# Substitutions in a minibinder against a UspA domain-containing protein

The target was a UspA domain-containing protein from Flavobacterium.

Target sequence: MKIILATDGSPFSLAMIKEFASRPLPSNTTVKIISVYEGTNLMNLAPMGVLTEHYDNEEINSSKFADNAVAEALKIIRNKKPELSIVTSIIEGVAKTVIVEEAEKFDADLIVLGSHGYGMIDRFLLGSVSQSVALHANCSVEIVRNKTE

Starting binder: MSIKEWLRMLAKLTKEEFVKKYENEPGVKELREQNEEVQKKGVEVLHRVLENGDILIIFILKR

All structures and outcomes here were computed rather than measured.

## Trial 1: V38->I

With V38->I introduced, the predicted interaction stayed about the same, and the starting design was retained. In the binder's third helix, either side chain lay against target A134 and L135, so the extra methyl group found no new partner.

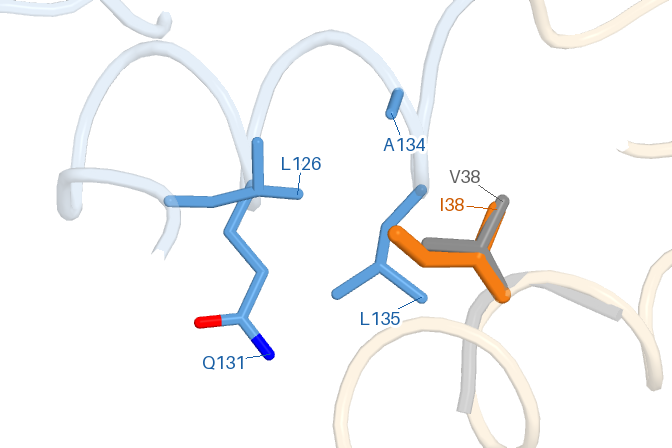
V38->I near target Q131, A134 and L135, with the old side chain gray, the new one orange and target residues blue. The close-ups each come from a single predicted structure, whose polar contacts are dashed; the text counts only contacts that most of the models share.

## Trial 2: K41->Q + N52->P + F59->L

The binder received K41->Q + N52->P + F59->L, and predicted binding declined. Binder K41 had hydrogen-bonded to the target backbone at A134, L135 and A137, the N52 backbone had bonded to target K147, and F59 had covered target A134 and I143. The variant could not be placed reliably, leaving the responsible substitution unclear.

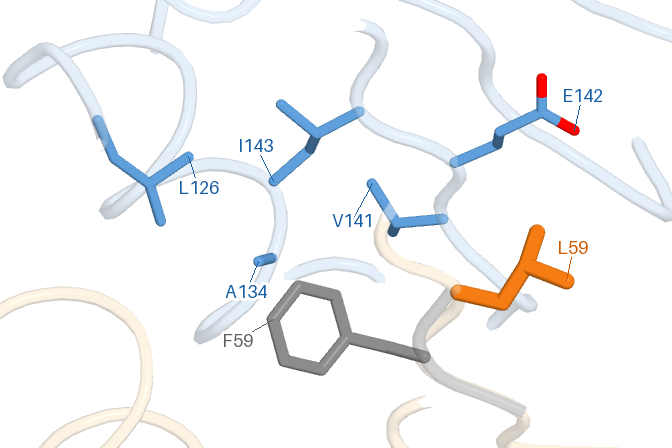
F59->L beside target A134, V141 and I143.

## Trial 3: I3->A + L7->I + R63->Q

I3->A + L7->I + R63->Q was expected to weaken binding. In the binder's first helix, I3 had rested on target M1 and D109, and L7 on target L110; terminal R63 only grazed target N138. No dependable model of the complex showed what became of these contacts.

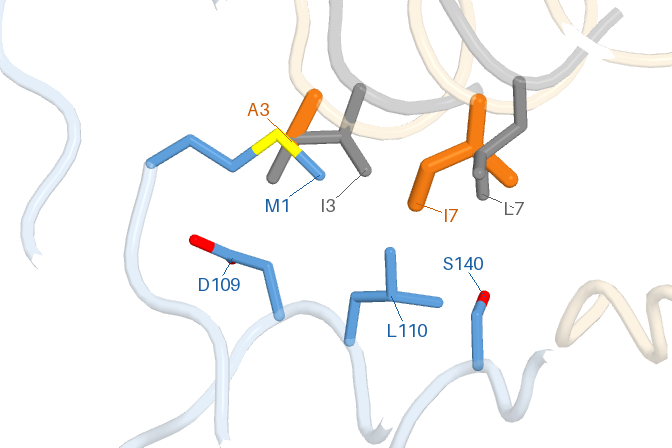
L7->I and I3->A near target M1, D109 and L110.

## Trial 4: I3->A + V38->I + I57->Y

The affinity of the I3->A + V38->I + I57->Y variant was estimated to exceed the starting design's, and all three substitutions were carried forward. Binder I57, in the third strand, had paired through its backbone with target I143. Tyrosine kept that pairing, reached target F124, L126 and R145, and hydrogen-bonded to the F124 backbone. Binder A3 retained target M1 but lost D109, while I38 kept the same partners. A ring tipped with a hydroxyl plausibly suited this mix of nonpolar surface and available backbone, although the trial did not isolate it.

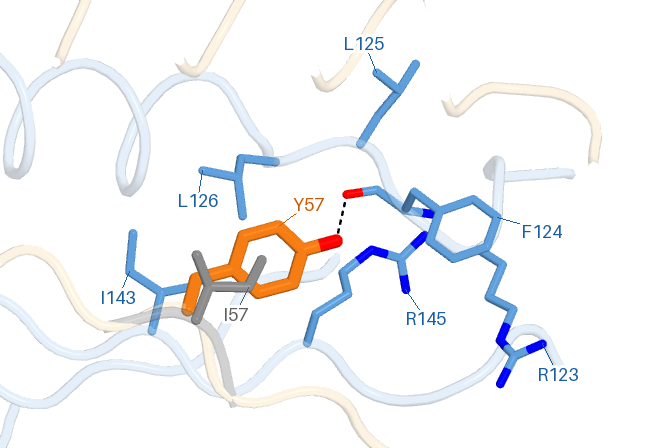
I57->Y among target F124, L126, I143 and R145.

## Trial 5: G27->D

Once G27->D was introduced, the modelled interaction weakened sharply. This binder loop glycine had only brushed target D122, F124 and L125. Aspartate may have strained the loop or repelled D122, but the variant's placement was too uncertain to tell.

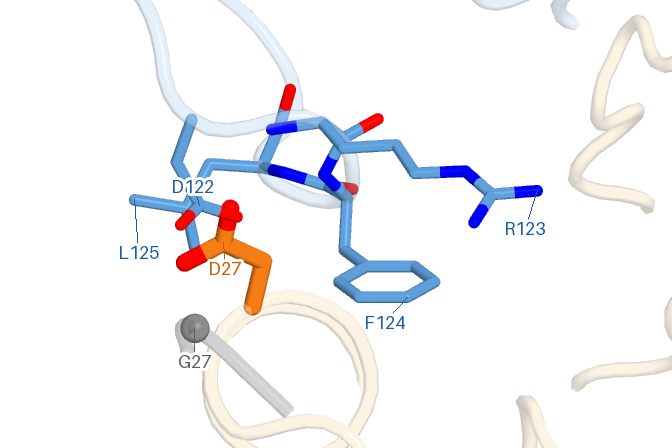
G27->D, laid onto the earlier design's pose, near target D122, F124 and L125.

## Trial 6: L56->R + Y57->I

The next change was L56->R + Y57->I, and predicted binding fell steeply, with no reliable bound arrangement. Binder L56 had lain against target V144. Putting a charge on that nonpolar contact and removing the neighbouring tyrosine's reach to target F124 could both have contributed.

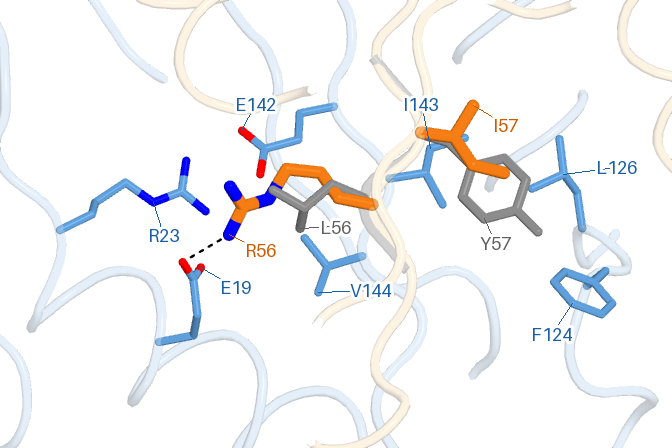
Y57->I and L56->R near target F124, L126, I143 and V144.

## Trial 7: W6->Y + K15->A

There was reason to expect stronger binding from W6->Y + K15->A, and both were kept. In the binder's first helix, W6 had packed against target M1, R23, L25 and P26. Tyrosine still covered M1, L25 and P26, and formed hydrogen bonds to target R23 and the P24 backbone. These may have outweighed the bonds binder K41 lost to target A134 and A137. Binder position 15 made no steady contact either way, though alanine could have helped its helix.

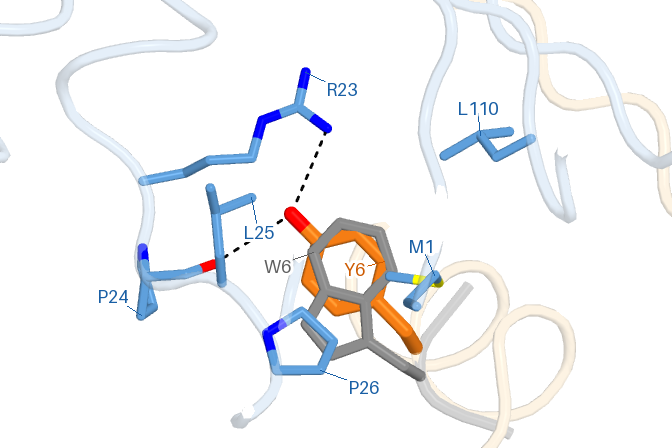
W6->Y beside target M1, R23, P24, L25 and P26.

## Trial 8: Y22->F + E30->D + L61->Q

Estimated affinity for Y22->F + E30->D + L61->Q was lower than for the best design so far. Without its hydroxyl, binder residue 22 no longer held target F124, while residue 30 shifted from target L125 to F124. Binder Q61 added a hydrogen bond to the target A137 backbone, but the salt bridge from binder E25 to target R123 and the bond from binder D54 to target N146 disappeared. The losses apparently outweighed the gains.

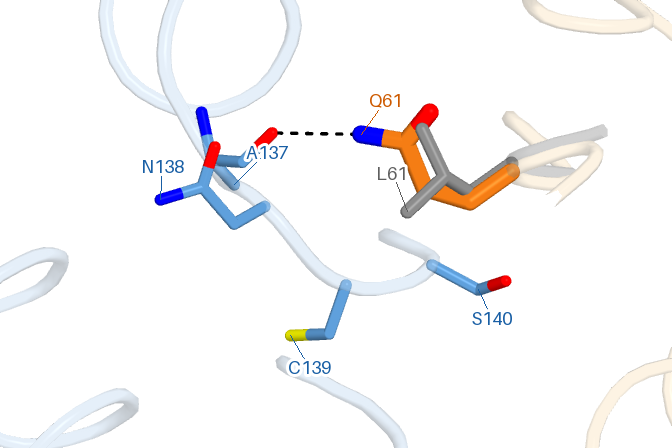
L61->Q beside target A137, N138, C139 and S140.

## Trial 9: E30->Q + D54->T

With E30->Q + D54->T, the predicted interaction strengthened, and the pair was carried forward. Binder Q30 touched target L125 more lightly than glutamate had. Binder T54 stayed against target N146 without aspartate's hydrogen bonds to N146 and K147, while binder E37 picked up target Q131 and L135. Removing negative charges or placing a strand-favoring threonine may have helped; the contacts alone did not explain the gain.

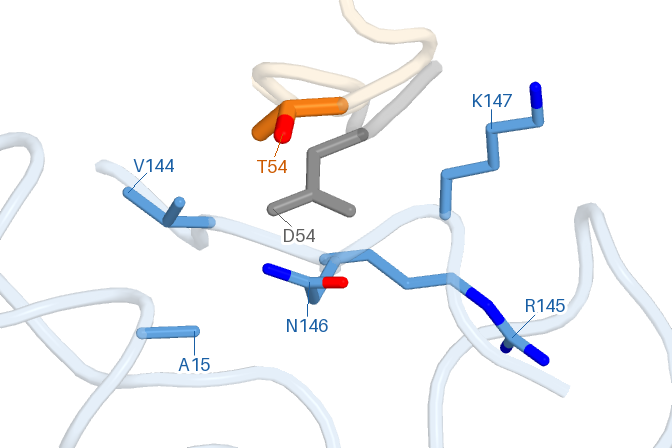
D54->T near target R145, N146 and K147.

## Trial 10: M1->I + L31->M + F59->I

The binder was given M1->I + L31->M + F59->I, and the computed result was a large decline. Binder residue 1 still met target P26, and residue 31 remained peripheral. Binder F59, however, had nestled among target L126, A134, V141 and I143, whereas isoleucine scarcely reached V141 and lost the backbone pairing there. Leaving that hydrophobic patch unfilled was the likeliest cause.

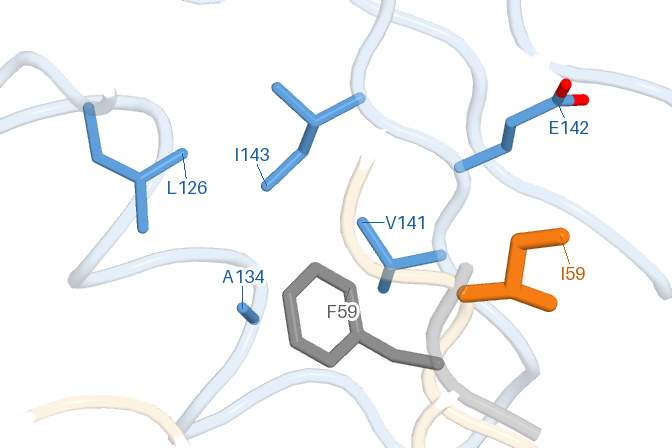
F59->I among target L126, A134, V141 and I143.

## Trial 11: L31->V + Y57->S

L31->V + Y57->S was expected to make binding weaker. Binder V31 settled against target F124, which leucine had only skimmed. Binder S57 kept the strand pairing and hydrogen-bonded to target R145, but lost the ring's packing and the bond to the F124 backbone. A small polar residue seemed a poor replacement for that buried surface.

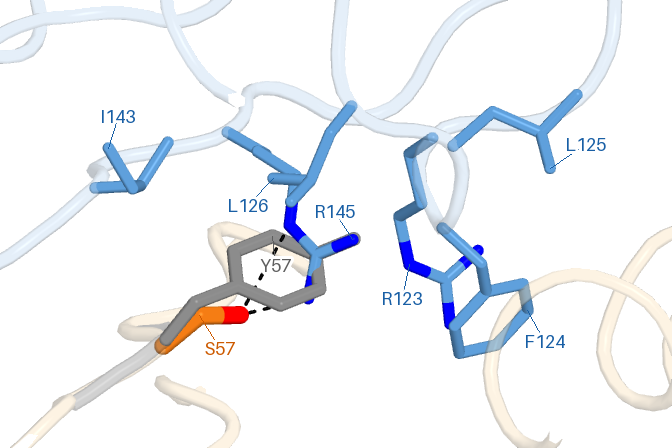
Y57->S near target F124, L126, I143 and R145.

## Trial 12: Y22->W + I55->E

The Y22->W + I55->E variant's estimated affinity was far below that of the best design so far, and its docking was uncertain. Binder Y22 and I55 had both leaned on target F124, with I55 also meeting target R123. Extra bulk or a carboxylate beside the phenyl ring could each have been disruptive.

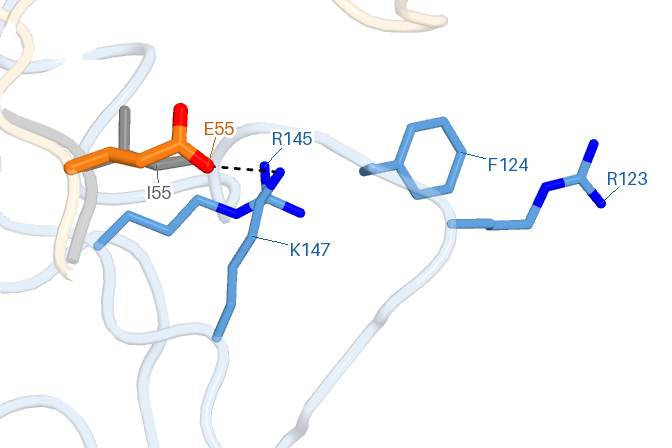
I55->E near target R123, F124 and R145.

## Trial 13: Y22->L

Once Y22->L was made, the predicted interaction weakened greatly, leaving no trustworthy placement. Tyrosine in the binder's second helix had contacted target F124. Since variants carrying phenylalanine or tryptophan also fared worse, albeit alongside other substitutions, both its shape and its hydroxyl may have mattered.

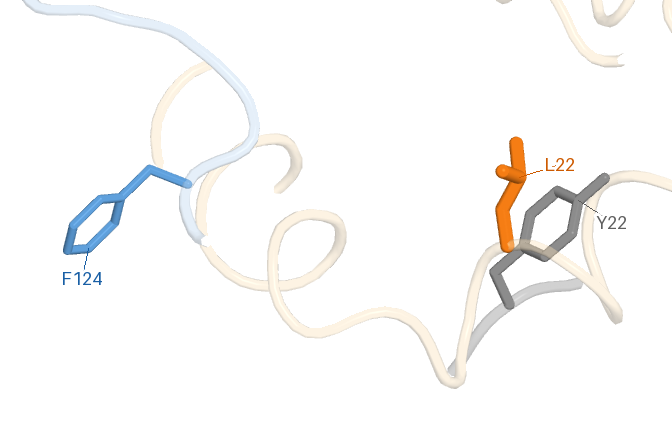
Y22->L beside target F124.

## Trial 14: Y57->I + F59->A

The substitutions Y57->I + F59->A brought a steep decline in computed binding. Both binder positions kept their backbone bonds, to target I143 and V141, but their broad side-chain packing shrank to I57 against target L126. Strand pairing alone appeared insufficient.

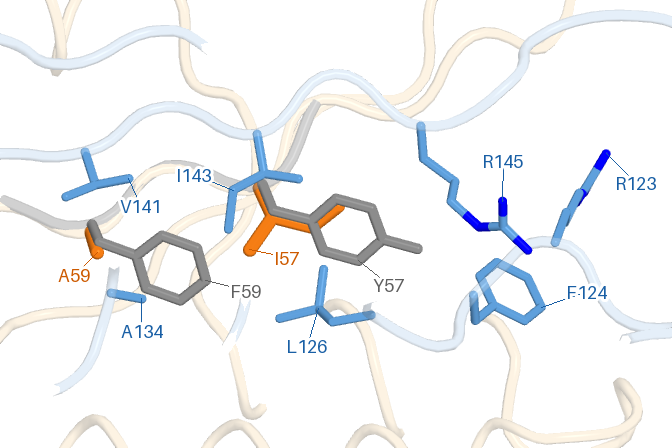
Y57->I and F59->A near target F124, L126, V141 and I143.

## Trial 15: A3->W + F59->V

There was reason to expect much weaker binding from A3->W + F59->V. Binder W3 added target S140 to alanine's contacts, but V59 kept only its backbone bond to target V141, and binder F18 and Y22 came away from target F124. This again suggested a need for the ring at position 59.

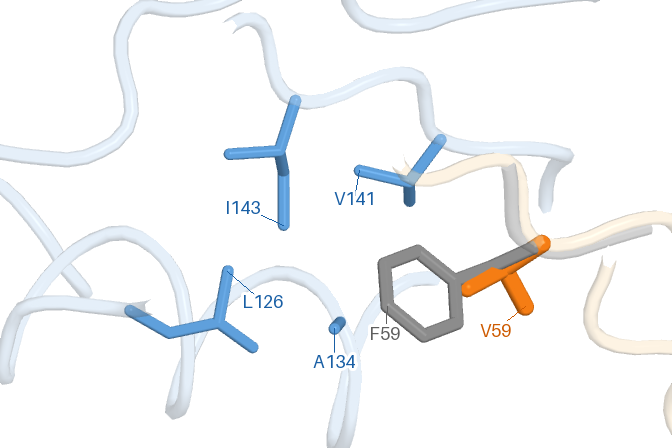
F59->V among target L126, A134, V141 and I143.

## Trial 16: N52->H + I60->H

Affinity with N52->H + I60->H was estimated to be far lower than for the best design so far. Binder residue 52 still only grazed target K147, and H60 gained a hydrogen bond to target S140, which isoleucine had hardly touched. The contacts did not account for the drop.

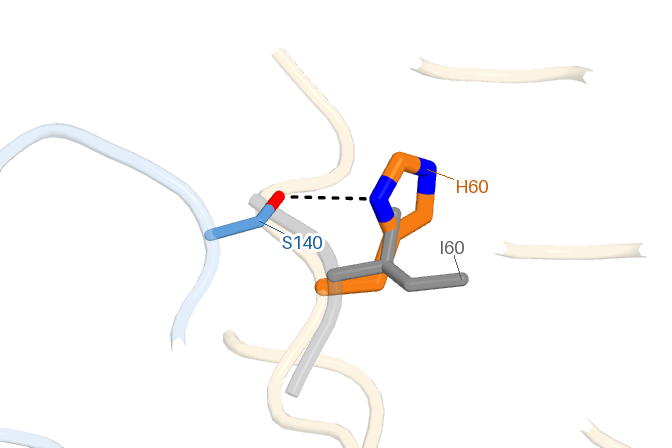
I60->H beside target S140.

## Trial 17: N35->L

With N35->L introduced, the modelled interaction strengthened, and the substitution was kept. Neither residue at this third-helix position contacted the target steadily. Binder L31 gained packing on target F124, while binder I55, F59 and L61 lost target R123, L126 and N138, respectively. The benefit may have been indirect, since leucine favors a helix more than asparagine does.

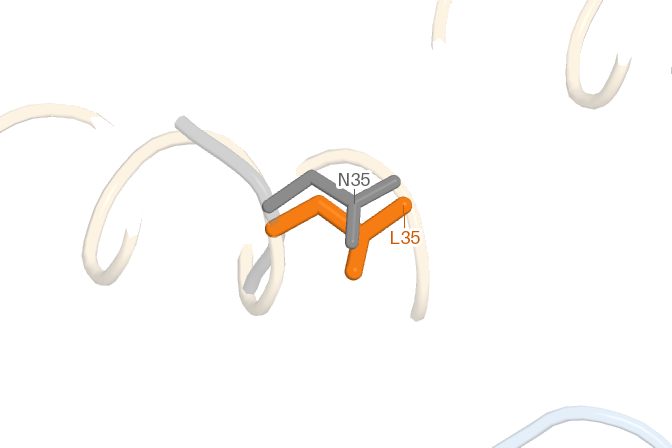
N35->L, with no target residue close enough to be drawn.

## The resulting design

The best design overall carried I3->A + W6->Y + K15->A + E30->Q + N35->L + V38->I + D54->T + I57->Y and was predicted to bind far better than the start, with a confidently modelled interface.

Final binder: MSAKEYLRMLAKLTAEEFVKKYENEPGVKQLREQLEEIQKKGVEVLHRVLENGTILYIFILKR

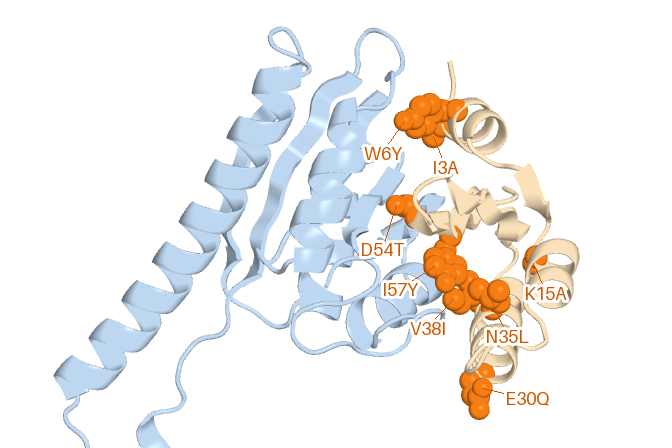
The final complex, with the target pale blue, the binder pale orange and side chains that differ from the start as orange spheres.

## What this target wants from a binder

The predictions favored a binder strand whose residues 55, 57 and 59 paired with the backbone of target R145, I143 and V141. Its preferred side chains were nonpolar at 55 and 56, tyrosine at 57 to reach the target F124 backbone, and phenylalanine at 59 to cover target A134, V141 and I143.

Around that strand, they favored enclosing target F124 with binder F18, Y22, L31 and I55, and placing a tyrosine at binder position 6 to bond with target R23 and P24. Binder Q34, I38 and K41 supplied hydrogen bonds and packing along the target helix bearing Q131, A134 and L135, with leucine preferred at nearby binder position 35.

The models disfavored replacing binder Y22 or putting aspartate at 27. Variants with smaller residues at 57 or 59, charges at 55 or 56, or histidines at 52 and 60 also fared worse, although those substitutions were tested only in combinations.